Researcher: The target is tumor necrosis factor ligand superfamily member 4: MLEFTEPISGRGSAFSGPGAEMEAKKQEVPPQYPPIQSIRVQFTRCENEKGCIITSPNNEETMKVQDNSIIINCDGFYLISLKGYFSEELSLSLYYRKGRKPLFSLSKVTSVDSIGVAYLAFKDKVYFNVTTHSTSYKDIQVNGGELILIHQNPGGFCAY

The starting binder is a nanobody, numbered sequentially like the target: QVQLQESGGGLVQAGGSLRLSCAASGNIYRFNTMGWYRQAPGKERELVASINFLGSTNYADSVKGRFTISRDNAKNTVYLQMNSLKPEDTAVYYCAAIEGLVKIGKILKEEDYDYWGQGTQVTVSS

Folding the sequences together gives this model.
Amino acid sequence: MLEFTEPISGRGSAFSGPGAEMEAKKQEVPPQYPPIQSIRVQFTRCENEKGCIITSPNNEETMKVQDNSIIINCDGFYLISLKGYFSEELSLSLYYRKGRKPLFSLSKVTSVDSIGVAYLAFKDKVYFNVTTHSTSYKDIQVNGGELILIHQNPGGFCAY
Amino acid sequence: QVQLQESGGGLVQAGGSLRLSCAASGNIYRFNTMGWYRQAPGKERELVASINFLGSTNYADSVKGRFTISRDNAKNTVYLQMNSLKPEDTAVYYCAAIEGLVKIGKILKEEDYDYWGQGTQVTVSS
């Protein structure tokens, strides 16, 4: 059951002209809090003790990548989706805070397909670390590498 | 370094009530899940009750209807209200918490909990 909708969606603007309502919204309703925070990144090329390269292909994301890390601006629980296939076996960890255990670790895998929930706080930075067991390759290629974070509980502390 | 400290244990007659408290040194609203486990002499530690960050609760069949778990984020405390106590509820009760990522759909096991208290003895006399 994807969505349970109340019988009546209330009065609101059942029909609102795009131009007029857009102008009214811009002029009369200041932002009360930041937009829902989310990001989708692609990750590639994983190197022993260096992690994987992450890139944000969409410039319209509400979260940013900086210094090969996803920057957390809002406290709260995040849905975290991680997928990908590796060209060789590796062990993978997803870190978020210096001095803390990683969000999770996978040992000796060739793929990841996981979705979970974790608490993240302002100034946390999400990034990979990897351990390889082969000396044959300098880095490990990733097919379909994708990491998605979606903030679940707005209303906590945020700072931009 | 989260520390969990249980209190509220003791000796109580069958049919009586106790309320256990678990105080955390850190903010408990950051935990995905908190729970109570118990271990009777000569038995393995077993789940009694758990509550996740959304407020969803789970109970062992043996305590359903008698025990209630709740969270008070302002006091950094989780509670176990134990009513209609029976001699078989006699055990050491441990508070536990999960801080890390929890995969959706995972059935949580004792080994998934990151932090544990020292335990508090509950003894129910006949």

How does it sit?

Modeller: Mostly against the target's strands. In CDR3, Leu101 nestles among target Ile80, Leu103, Phe104, Gly116 and Ala118. Binder residues 101, 102 and 104 form backbone hydrogen bonds with target Leu103, Val117 and Ile115, respectively, and Glu99 pairs with target Arg100. CDR1 rests on target Tyr119, and CDR2's Phe53 on target Phe77 and Val117. All structures and binding effects here are predictions, not laboratory measurements.

Researcher: Summarise the binding consequence of Arg30Trp.

Modeller: Greatly reduced predicted binding. This CDR1 position keeps target Tyr119 and adds Phe77, and polar contacts appear elsewhere. Those gains don't explain the loss, though the bulky ring may fit awkwardly.

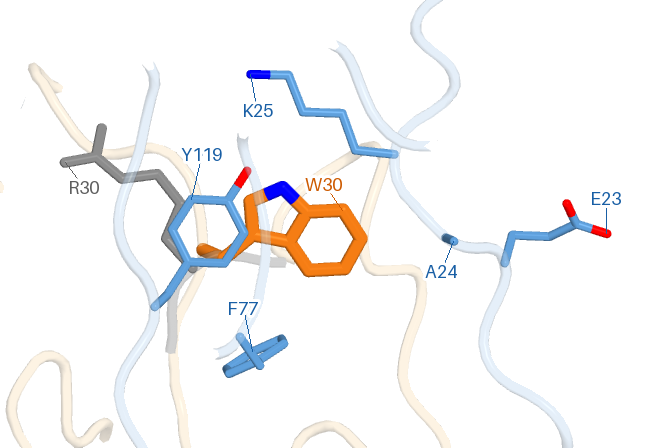
Arg30Trp near target Phe77 and Tyr119, with the old side chain gray, the new one orange and target residues blue. Only one of the repeated predictions is pictured each time, with dashes for its possible hydrogen bonds; only those that persist from model to model count as bonds in the text.

Researcher: Will the target be bound less tightly after Tyr29Phe, Asn32Pro and Leu101Val?

Modeller: Yes, less tightly in the prediction. Position 29 leaves target Tyr119, while 32 trades a hydrogen bond to target Val117 for contact with Phe77. The shorter Val101 loses target Ile80 and the backbone bond to Leu103. Any of these could contribute.

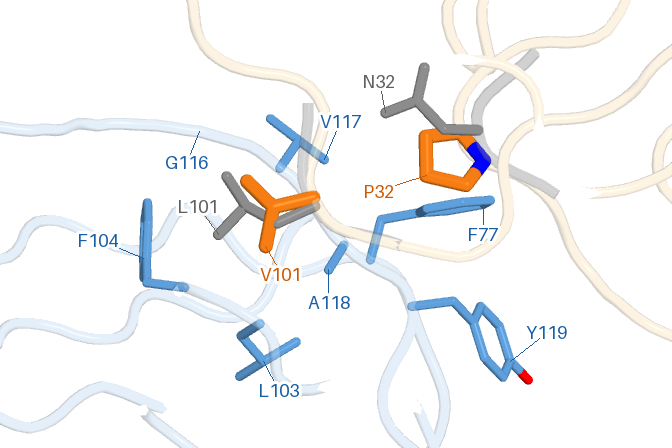
Leu101Val and Asn32Pro near target Phe77, Leu103 and Phe104.

Researcher: Identify the impact of Leu101Phe alone.

Modeller: Predicted binding strength increases, making this the best design so far. Phenylalanine touches the same target residues, and binder Ile104 gains target Gly116. The ring probably fills this hydrophobic patch better, despite losing the backbone bond to Leu103.

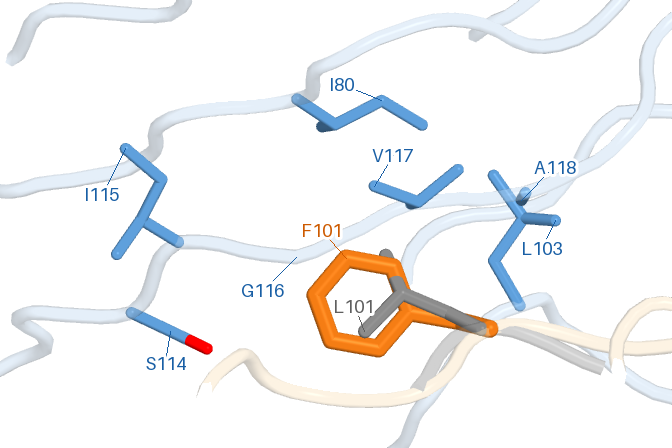
Leu101Phe beside target Ile80, Leu103 and Gly116.

Researcher: If we add Tyr29Asp, Arg30Pro and Asn32Pro, does the binder hold on any differently?

Modeller: Yes, it is predicted to hold on better, and all three carry forward. Tyr29 lay against target Arg97, Tyr119 and Ala121. With the binder repositioned, Asp29 keeps Tyr119 and forms salt bridges to Arg97 and Arg100. Pro30 retains target Phe77 and Tyr119, and Pro32 again exchanges its hydrogen bond for Phe77. Charge pairing and a stiffer loop are both plausible causes.

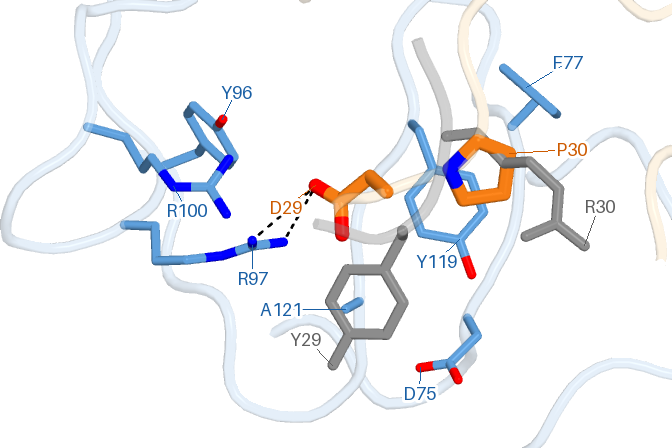
Tyr29Asp and Arg30Pro near target Phe77, Arg97, Arg100 and Tyr119.

Researcher: Predict the outcome of Asp29Phe with Phe101Val.

Modeller: Complex formation is predicted to be strongly disfavoured. The binder moves, Phe29 meets target Tyr119 and Ala121 without salt bridges, and Val101 falls short of target Ile80. Both sites may suffer.

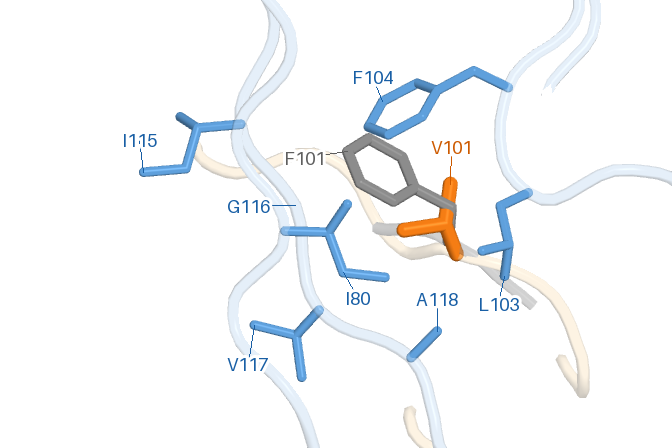
Phe101Val near target Ile80, Leu103 and Phe104.

Researcher: Do Asp29Arg, Phe31Trp and Ile104Thr help or hurt?

Modeller: They hurt predicted binding badly. In an altered pose, Arg29 pairs with target Asp124 but sits near Arg97, where repulsion is likely. Trp31 only grazes target Phe77, as before. Polar Thr104 hydrogen-bonds to target Ile115 but gives up the hydrophobic contacts there and with Phe4.

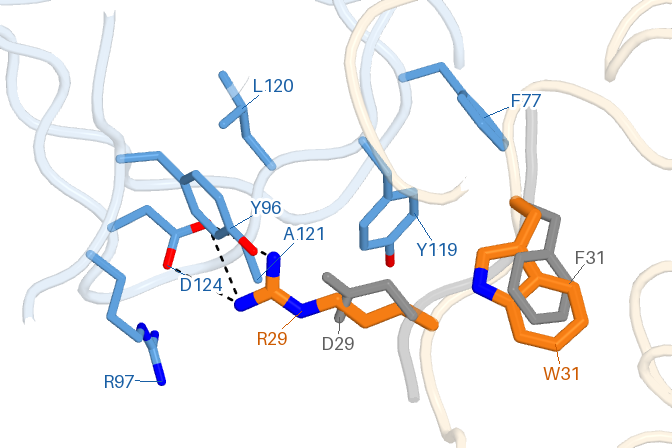
Asp29Arg and Phe31Trp near target Phe77, Arg97 and Asp124.

Researcher: What is the binding consequence of Phe101Trp?

Modeller: Reduced binding, by prediction. Tryptophan keeps phenylalanine's contacts and extends to target Ser114 and Ile115. Touching more needn't mean fitting better, and the ring may be too large.

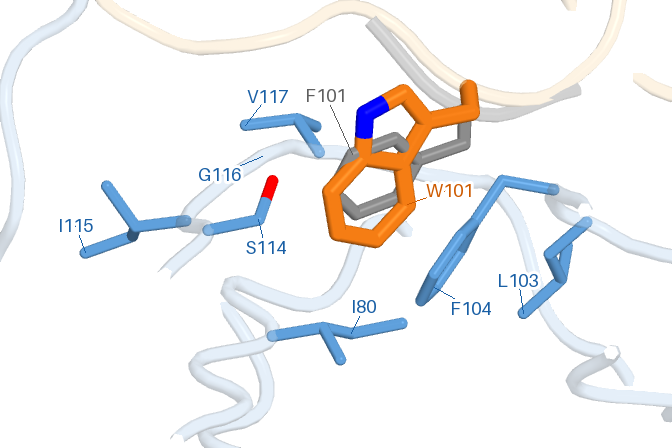
Phe101Trp beside target Ile80, Ser114 and Ile115.

Researcher: Will the target be bound less tightly after Val102Lys?

Modeller: Yes, a looser hold is predicted. The backbone bond to target Val117 survives as the binder shifts, so the contacts offer no clear cause. Valine's preference for an extended backbone may matter.

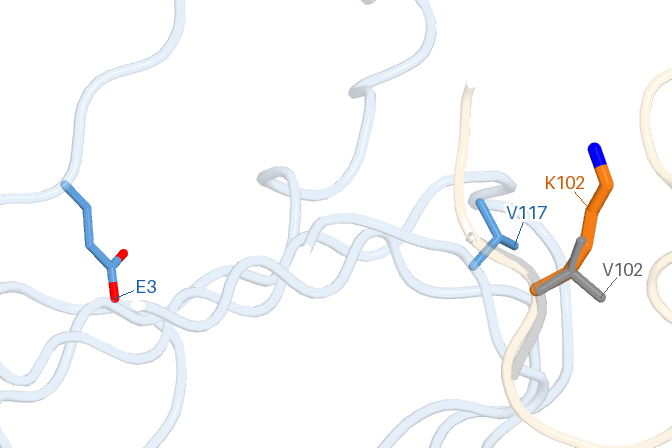
Val102Lys near target Glu3 and Val117.

Researcher: What is the impact of Pro32Arg, Ile104Val and Leu108Val?

Modeller: Predicted binding strength decreases sharply. Arg32 merely brushes target Phe77, which proline rested against. Val104 keeps its backbone bond but loses target Phe4. Position 108 in CDR3 stays clear of the target. This step can't apportion the loss.

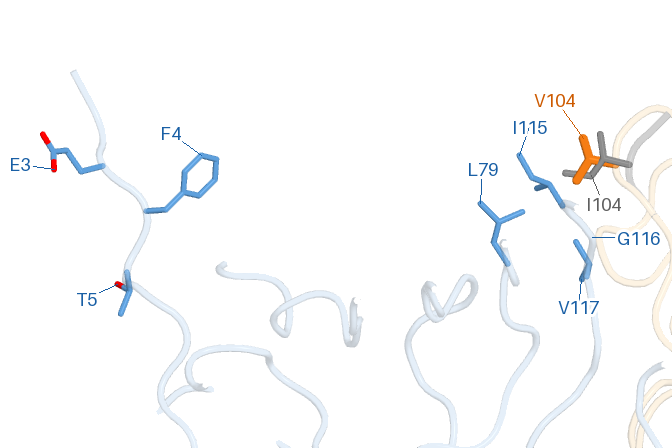
Ile104Val near target Phe4, Ile115 and Gly116.

Researcher: With only Ile104Val, does the binder hold on any differently?

Modeller: Not really; the prediction is about the same, and Ile104 stays. Valine loses target Phe4 and Gly116 but keeps its contact and backbone bond with Ile115. The previous loss therefore probably involves Pro32Arg, Leu108Val or the combination.

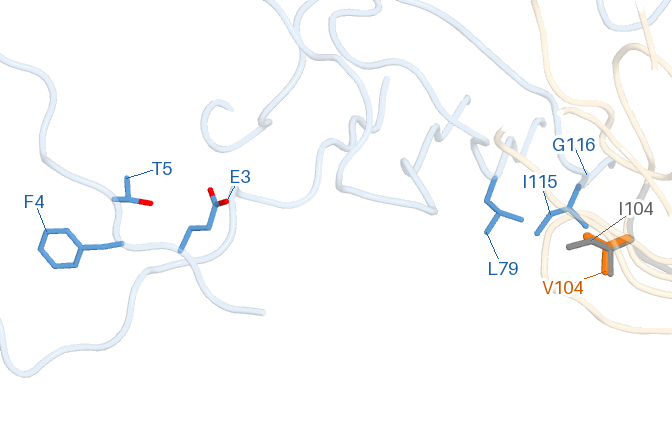
Ile104Val alone, near target Phe4 and Ile115.

Researcher: Predict the outcome of reverting with Asp29Tyr.

Modeller: Complex formation is predicted to be disfavoured. The binder resettles with tyrosine against target Arg97, Tyr119 and Ala121, and the salt bridges vanish. This isolates position 29 and suggests that its negative charge matters.

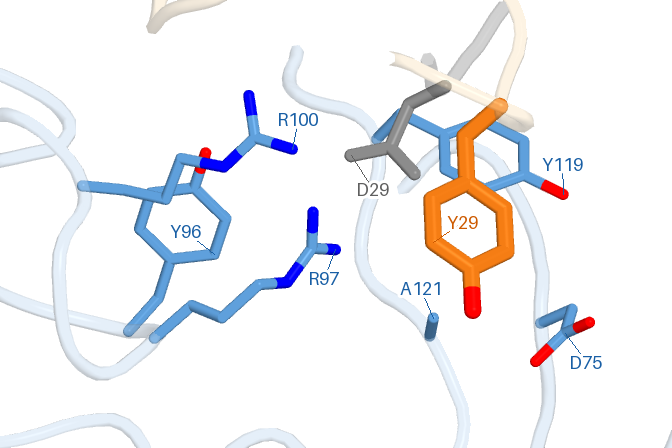
Asp29Tyr near target Arg97, Arg100 and Tyr119.

Researcher: Do Phe53Val and Lys103Ile help or hurt?

Modeller: They hurt, in the prediction. The smaller Val53 keeps target Phe77 but loses Val117. Binder position 103 skims target Ser114, Ile115 and Gly116 either way. Losing the ring is the likelier cause, though it isn't isolated.

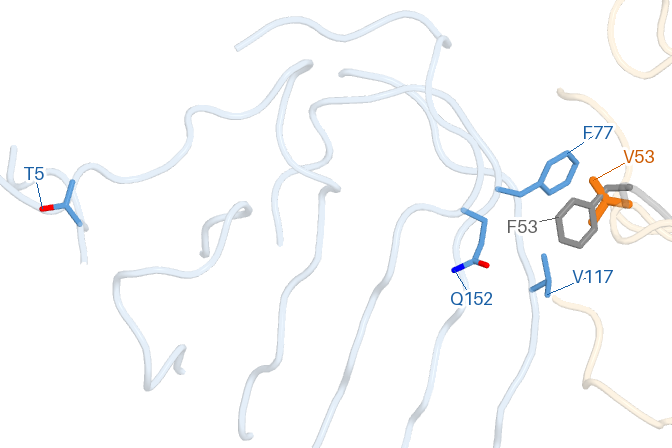
Phe53Val near target Phe77, Val117 and Gln152.

Researcher: Summarise the consequence of Asn58Ser with Leu108Tyr.

Modeller: Essentially unaltered predicted binding, so neither is kept. The pose changes, but these CDR2 and CDR3 positions make no lasting contact before or after, which may explain the tolerance.

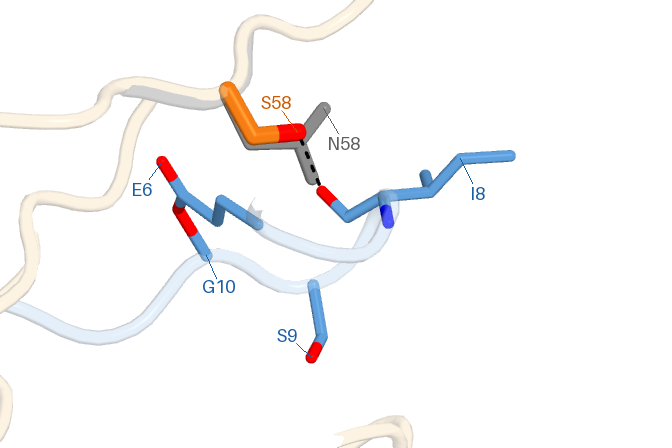
Asn58Ser with target Glu6, Ile8, Ser9 and Gly10.

Researcher: Will the target be bound less tightly after Pro30Arg, Phe101Val and Gly105Asn?

Modeller: Yes, much less tightly, as modelled. The binder shifts, with Arg30 keeping proline's partners and CDR3 position 105 still off the target. Val101 again loses target Ile80, a recurring suspect, although valine never appears there as a lone substitution.

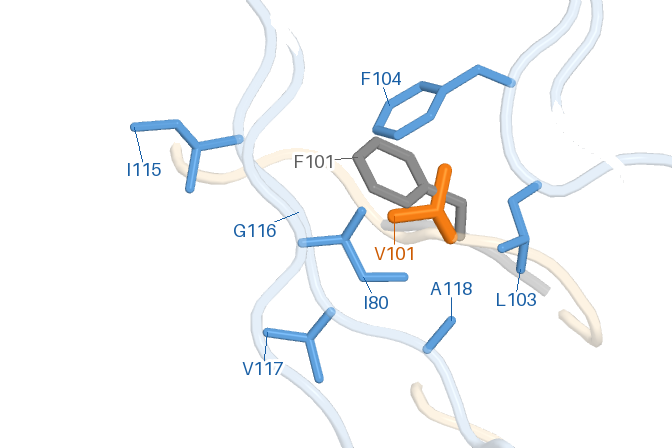
Phe101Val near target Ile80, Val117 and Ala118.

Researcher: Identify the impact of Asp29Leu with Phe31Tyr.

Modeller: Predicted binding strength decreases steeply. Leu29 touches target Tyr96 and Tyr119 but cannot form salt bridges. The binder moves, and Tyr31 settles against target Phe77 while Pro30 and Pro32 lose it. Both the missing charge and the rearranged loop may cost.

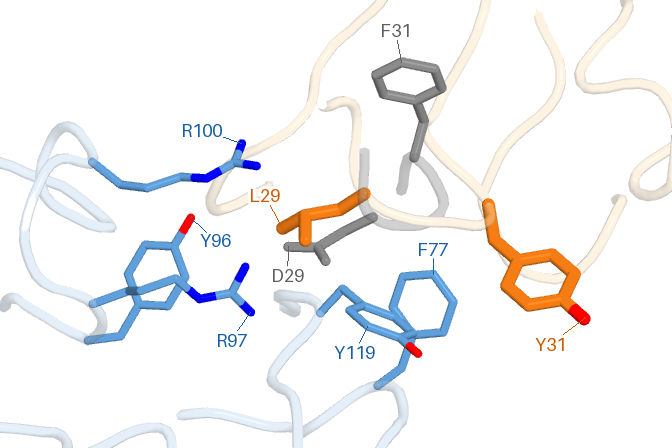
Asp29Leu and Phe31Tyr near target Phe77, Arg97 and Arg100.

Researcher: With Glu99Ser and Gly105Asp, does the binder hold on any differently?

Modeller: Yes, it is predicted to hold on better, and both are kept. Glu99 was by now only grazing target Arg100, and neither new residue makes steady contact. The binder resettles, with Asn27 gaining a backbone hydrogen bond to target Arg100 and Phe53 reaching target Gln152. The benefit seems indirect, and neither substitution can be singled out.

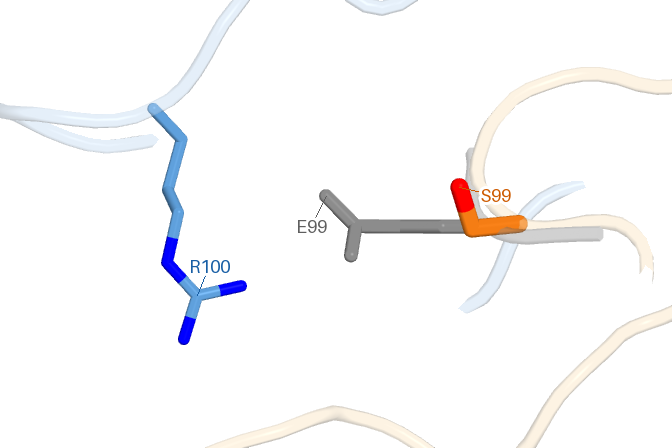
Glu99Ser near target Arg100.

Researcher: Which design is best overall?

Modeller: That last one, with a confidently modelled interface and far better predicted binding than the start. It carries Tyr29Asp, Arg30Pro, Asn32Pro, Glu99Ser, Leu101Phe and Gly105Asp: QVQLQESGGGLVQAGGSLRLSCAASGNIDPFPTMGWYRQAPGKERELVASINFLGSTNYADSVKGRFTISRDNAKNTVYLQMNSLKPEDTAVYYCAAISGFVKIDKILKEEDYDYWGQGTQVTVSS

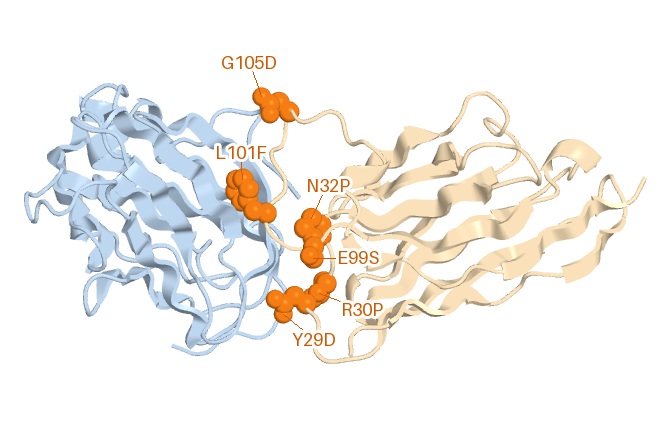
The final complex, with the target pale blue, the binder pale orange and side chains that differ from the start as orange spheres.

Researcher: What does this target want from a binder?

Modeller: The predictions favour aspartate at binder position 29, facing target Arg97 and Arg100, and phenylalanine at 101, where leucine seems too small and tryptophan too large for the patch around target Ile80, Leu103 and Phe104. Binder positions 102 and 104 pair backbones with the target's strand, with valine preferred over lysine at 102 and isoleucine or valine suiting 104. Around target Phe77, the favoured designs carry prolines at 30 and 32 and phenylalanine at 53, though none is tested alone. The predictions argue against neutral or positive residues at 29, tryptophan at 30, and adding bulk merely to touch more of the target.